The starting design is a 66-residue minibinder set against an SGNH hydrolase-type esterase domain-containing protein from bdelloid rotifers, possibly just one domain of it.

Target sequence: MSVVLPWTKIYAVPYVDFISVGNKIPYEAESHKILEAINNAVRNAAAEAKIGFIDSVIPAFLGHEMYSADPYADGLDNLKNVFHPNQKGYEMIGKVVAAYIKLH

Starting binder: QIIIFFPIPEPPDSPEARAQNEKNAKIMLRAVREELKKAGFDDADKLELILIFVDLDGVAFVFSLN

The binder's first strand pairs with the target's strand from Lys9 to Val13, and the following loop passes the target's Tyr15 and His84. The binder's helix lies along the target helix running from Gln87 to Lys102. All structures and outcomes here are computed, with no measured affinity behind them. Each round makes replacements in the best design so far, the parent.

What happens with p.Val32Arg and p.Leu36Met? The predicted effect is strongly negative. In the parent, the binder's Val32 and Leu36 rest on the target's Gly94 and Ala98, respectively. The variant cannot be placed reliably. A long, charged arginine probably lacks room between the helices, though methionine may share the blame.

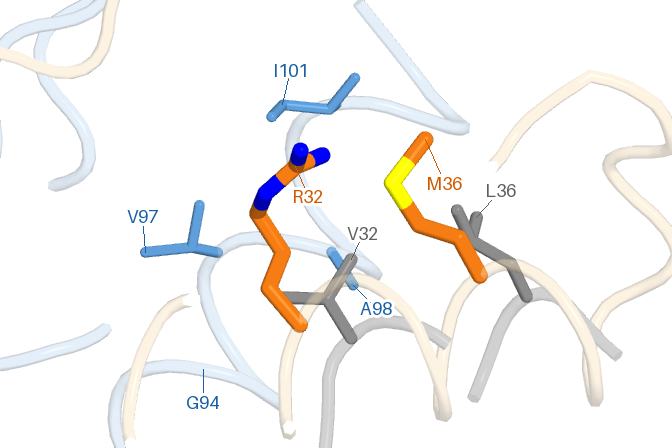
The binder's p.Val32Arg and p.Leu36Met near target Gly94 and Ala98, with old side chains gray, new ones orange and target residues blue. Here and below, any dashes link polar atoms that lie close in one sampled model; the description keeps to bonds found in a majority of the models.

How does p.Ile2Val fare? It is computed to be unfavorable. The binder's Ile2 lies against the target's Tyr11 and Ile101, and valine yields no trustworthy model of the complex. Being one carbon shorter, it may cover this hydrophobic patch less well.

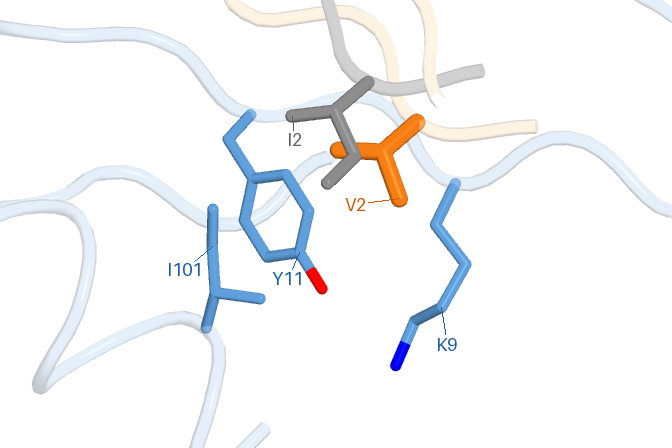
The binder's p.Ile2Val beside target Lys9, Tyr11 and Ile101.

What do p.Asn24Phe and p.Phe41Tyr do together? The prediction hardly moves. Binder position 24 gives up its hydrogen bond to the target's Asn81, keeps touching Tyr90 and adds Asn86 and Gln87, so new packing may offset the lost bond. The binder's Tyr41 only grazes target Ile101 and Lys102, whereas phenylalanine leaned on Lys102.

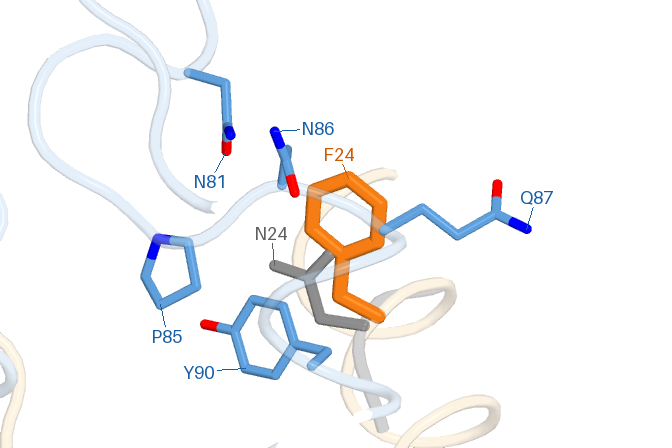
The binder's p.Asn24Phe among target Asn81, Asn86, Gln87 and Tyr90.

What comes of p.Ile3Ala with p.Ile8Tyr? The pair comes out about level in the prediction. The binder's Ala3 loses side-chain contact with target Thr8 and Ile10 but preserves the backbone pairing. Its Tyr8 keeps target Tyr15 and His84, adds Val16 and Pro85, and hydrogen-bonds to Val16's backbone. A loss and a gain may be cancelling.

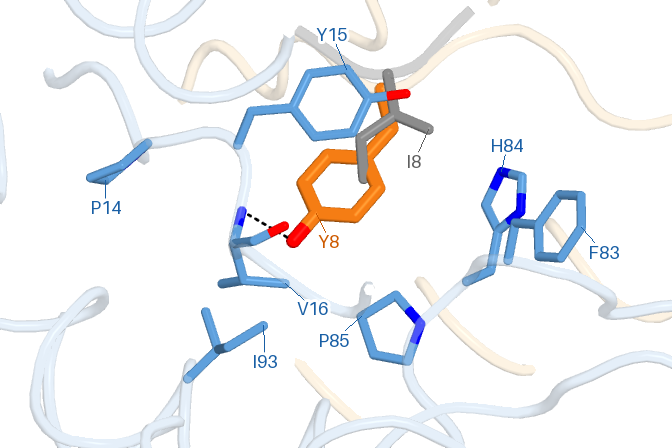
The binder's p.Ile8Tyr with target Tyr15, Val16, His84 and Pro85.

How does the interface take p.Ala39Val? This replacement is expected to hurt. The binder's Ala39 sits against the target's Lys102, and with valine no dependable binding arrangement emerges. A side chain that branches close to the backbone may crowd this spot, and it also suits a helix less well than alanine.

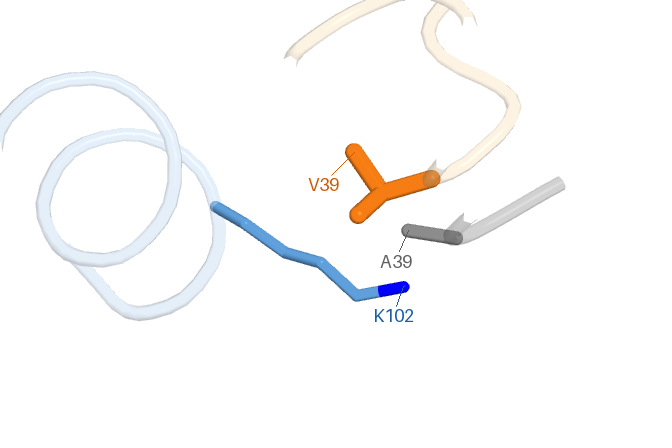
The binder's p.Ala39Val next to target Lys102.

What follows from p.Phe5Ile and p.Ala31Ser? The modelled interaction gets much stronger, and this design becomes the parent. The binder's Ile5 keeps the backbone bonds to target Tyr11 and Val13 and adds packing against Ile10; isoleucine's branched shape generally suits strands. The binder's Ser31 still touches target Glu91 and Gly94, and now hydrogen-bonds to the backbone of Glu91 and Lys95. This round cannot divide the credit.

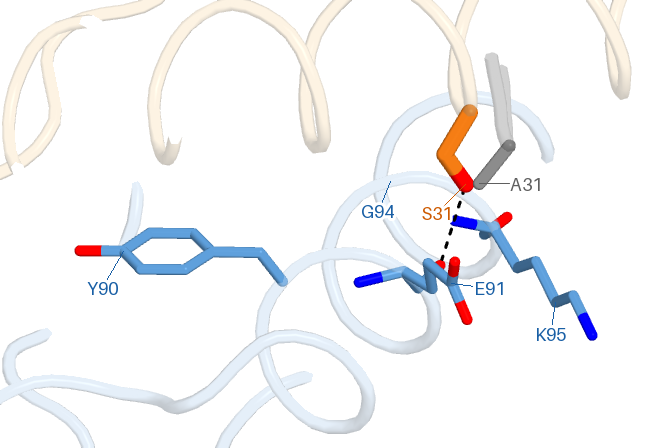
The binder's p.Ala31Ser facing target Glu91, Gly94 and Lys95.

Does p.Pro7Ile make a difference? Its predicted effect is roughly neutral, so the parent stays. The binder's Pro7 touches target Pro14 and Tyr15, while isoleucine touches Tyr15 and Val42. One nonpolar contact seems to stand in for another.

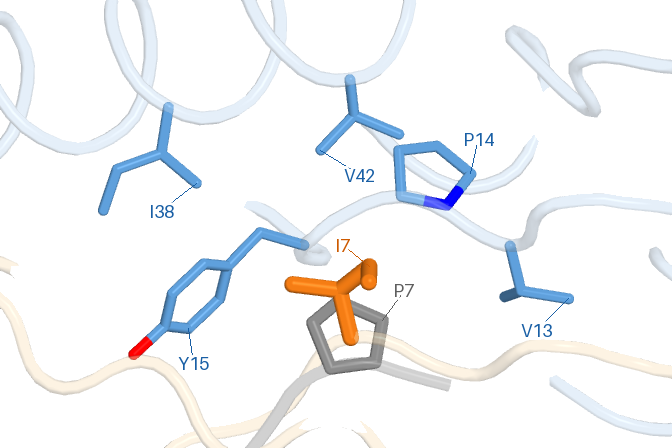
The binder's p.Pro7Ile near target Pro14, Tyr15 and Val42.

Where do p.Ser31Ala and p.Glu35Asp leave the design? Predicted binding is essentially unchanged, and neither is kept. The binder's Ala31 loses serine's hydrogen bonds, and the shorter Asp35 retains target Lys95 but no longer reaches Ala98. Since serine can go at little apparent cost, Ile5 probably supplied much of the earlier gain, unless Asp35 is compensating.

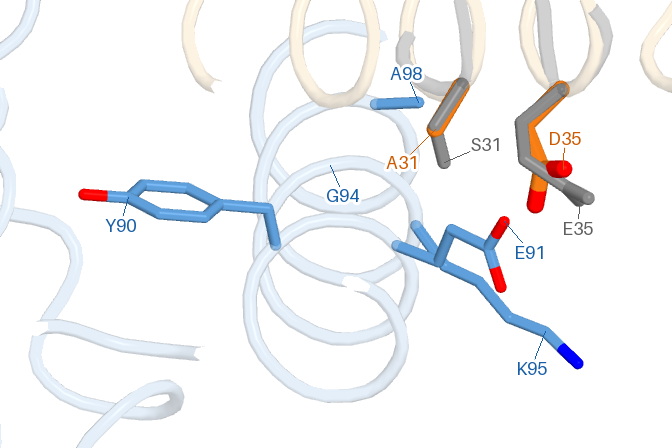
The binder's p.Ser31Ala and p.Glu35Asp along target Glu91, Gly94, Lys95 and Ala98.

What is the effect of p.Gln1His with p.Ala17Tyr? The variant comes out behind in the prediction. The binder's His1 keeps its backbone pairing and adds packing against target Trp7. Its Tyr17 touches and hydrogen-bonds to target His84, where alanine merely brushed Lys80. The binder's Phe53 loses target Tyr90, but the contacts offer no clear explanation.

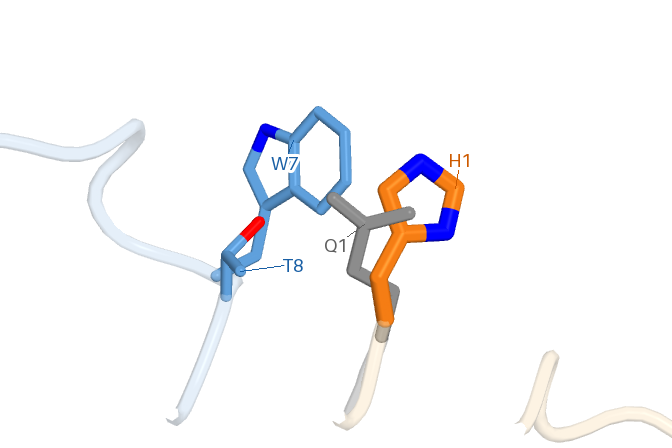
The binder's p.Gln1His beside target Trp7 and Thr8.

How does the loop respond to p.Pro9Phe? The replacement is computed to be favorable and joins the parent. The binder's Pro9 touched target Phe83 and His84. Phenylalanine lies against the target's Tyr15, Phe18 and His84, with a backbone hydrogen bond to His84. The larger ring probably buries more of this aromatic patch, and since it is the only replacement, the gain belongs to it.

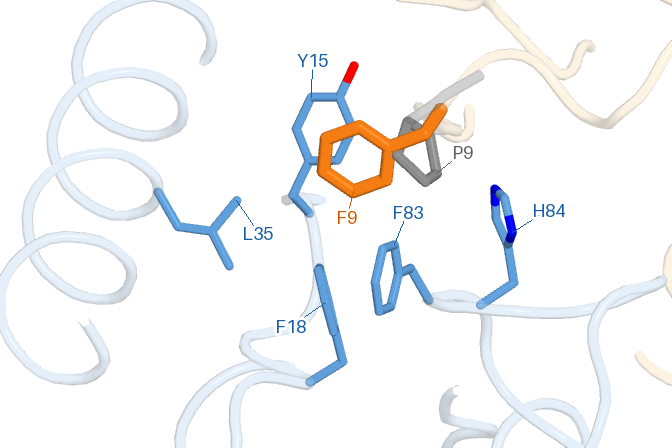
The binder's p.Pro9Phe among target Tyr15, Phe18, Phe83 and His84.

What about p.Ile3Leu with p.Asp55Glu? The modelled interaction gets far weaker. The binder's Leu3 touches target Thr8 and Ile10 and pairs with the strand just as isoleucine did, and binder position 55 has no lasting target contact either way. Farther along, the binder's Ile4 loses target Val97 and its Phe6 loses Ile93. The strand may have shifted, but the replaced residues' own contacts do not explain the drop.

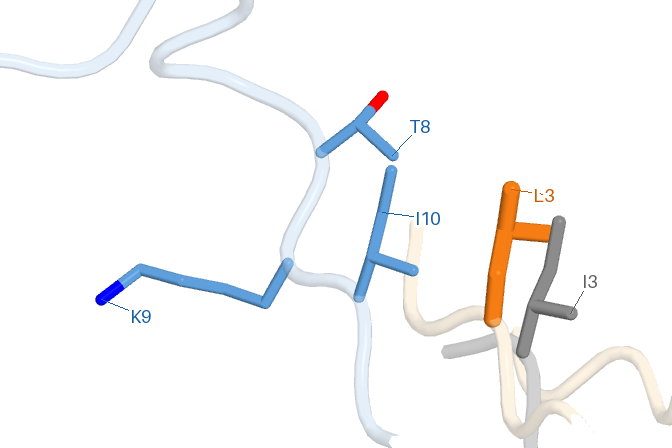
The binder's p.Ile3Leu against target Thr8, Lys9 and Ile10.

How do p.Ile2Met and p.Asp55Ile turn out? They are expected to hurt badly. The binder's Met2 only skims the target's Tyr11 and Ile101, where isoleucine sat firmly; taken with the valine result, this suggests that shape matters here. Binder position 55 remains off the interface. Yet both variants that remove Asp55 do very poorly and lose the same Ile4 and Phe6 contacts, so it may support the binder's own fold.

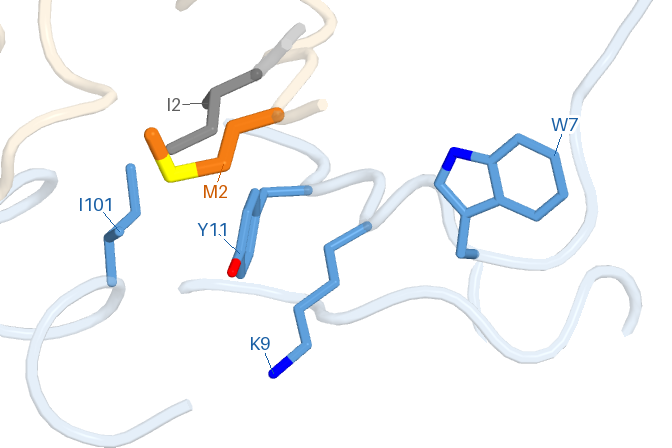
The binder's p.Ile2Met near target Lys9, Tyr11 and Ile101.

What results from p.Glu10Lys and p.Val32Thr? The predicted effect is positive, and both are carried forward. The binder's Glu10 had no consistent contact in the parent, while Lys10 touches target Val82 and makes a backbone hydrogen bond to His84. The binder's Thr32 keeps target Gly94 and Ala98, drops Val97 and hydrogen-bonds to Gly94's backbone. Unlike arginine, threonine adds polarity at about valine's size, which may suit the narrow space. Either replacement could account for the gain.

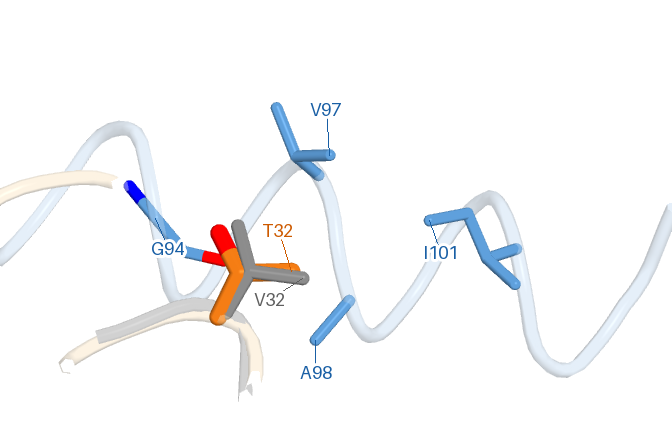
The binder's p.Val32Thr opposite target Gly94, Val97 and Ala98.

What does p.Phe41Tyr do when paired with p.Val62Thr? This design comes out ahead in the prediction and becomes the parent. The binder's Tyr41 again trades packing on target Lys102 for a light touch, and position 62 has no regular target contact before or after. Elsewhere, the binder's Ile5 gains target Ala12 and its Pro7 gains Val13. Tyr41 brought no gain in its earlier pairing, and any benefit here appears indirect.

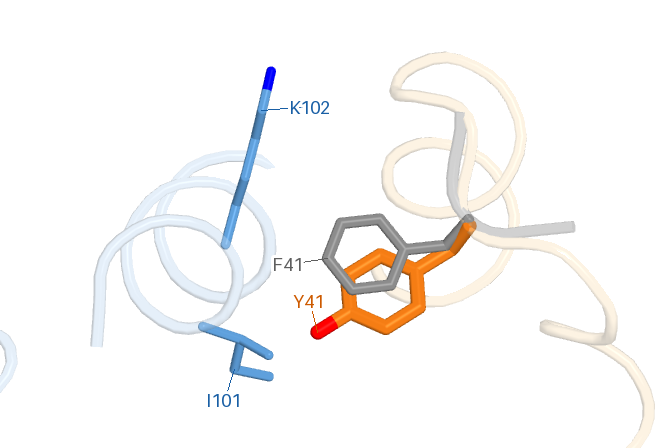
The binder's p.Phe41Tyr by target Ile101 and Lys102.

How do p.Ile8Val and p.Met28Phe compare with the parent? They are computed to be unfavorable. The binder's Val8 still touches target His84, and its Phe28 adds Gly94 and Val97 to methionine's contacts with Tyr90 and Ile93. However, the binder's Ile5, Phe6 and Lys10 lose target Ala12, Val16 and Val82, respectively. The rigid ring may displace its neighbors, or valine may support the loop less well.

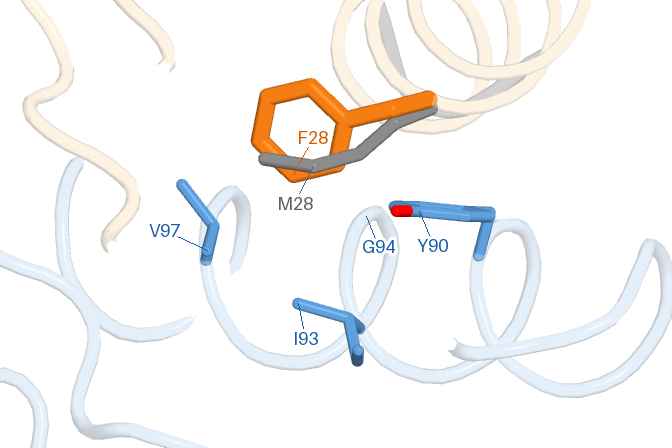
The binder's p.Met28Phe against target Tyr90, Ile93, Gly94 and Val97.

What happens with p.Ile27Val and p.Ser64Thr? The modelled interaction weakens, so neither is kept. The binder's Val27 meets target Gln87, Tyr90 and Glu91 as isoleucine did, and binder position 64 stays out of steady contact. Ala12, Val16 and Val82 on the target lose the same partners as in the previous round. Valine may fill its place less fully, but the cause is uncertain.

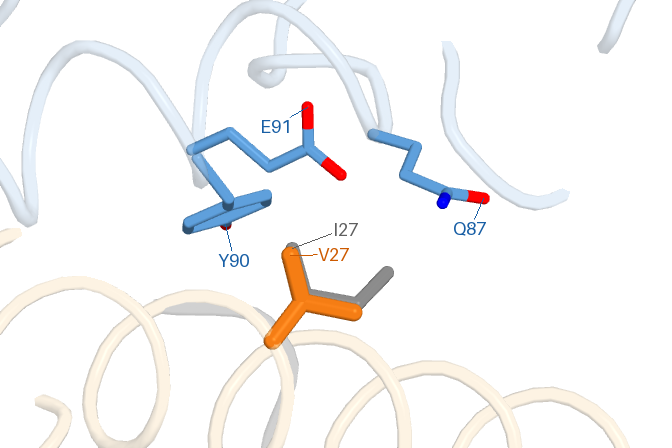
The binder's p.Ile27Val beside target Gln87, Tyr90 and Glu91.

The best design overall carries p.Phe5Ile, p.Pro9Phe, p.Glu10Lys, p.Ala31Ser, p.Val32Thr, p.Phe41Tyr and p.Val62Thr. It comes out far ahead of the start in the prediction, with a confidently modelled interface.

Final binder: QIIIIFPIFKPPDSPEARAQNEKNAKIMLRSTREELKKAGYDDADKLELILIFVDLDGVAFTFSLN

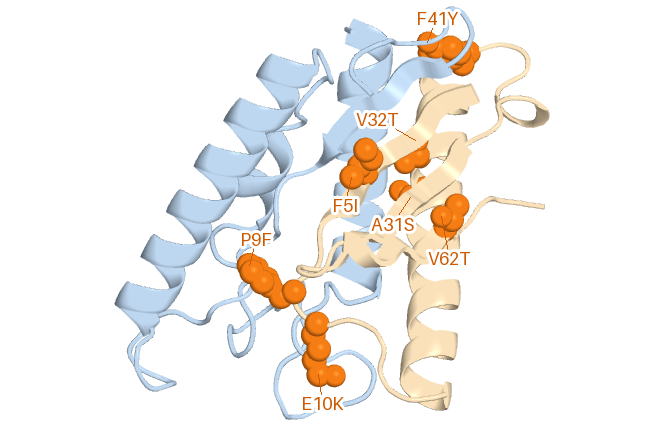
The final complex, with the target pale blue, the binder pale orange and side chains that differ from the start as orange spheres.

For this target, the predictions favor a binder strand paired with the target's Lys9 to Val13, with isoleucine at binder position 2 against Tyr11 and Ile101, and probably at position 5 against Ile10 and Ala12. In the loop they favor an aromatic ring at position 9, which finally rests on target Tyr15, Phe18, Leu35 and Ile38. Lysine at binder position 10, beside target Val82 and His84, belongs to a favorable pair.

Along the helix, the favored designs keep the binder's Ile27 and Met28 against target Tyr90, with Phe6 joining from the strand. They put small side chains at binder positions 31, 32 and 39, facing target Gly94, Ala98 and Lys102, with hydroxyls accepted at 31 and 32. The predictions argue against shortening Ile2 or enlarging Ala39 and, less certainly because those replacements came in pairs, against a long charged residue at 32 or the loss of Asp55. Extra contacts alone do not ensure better predicted binding.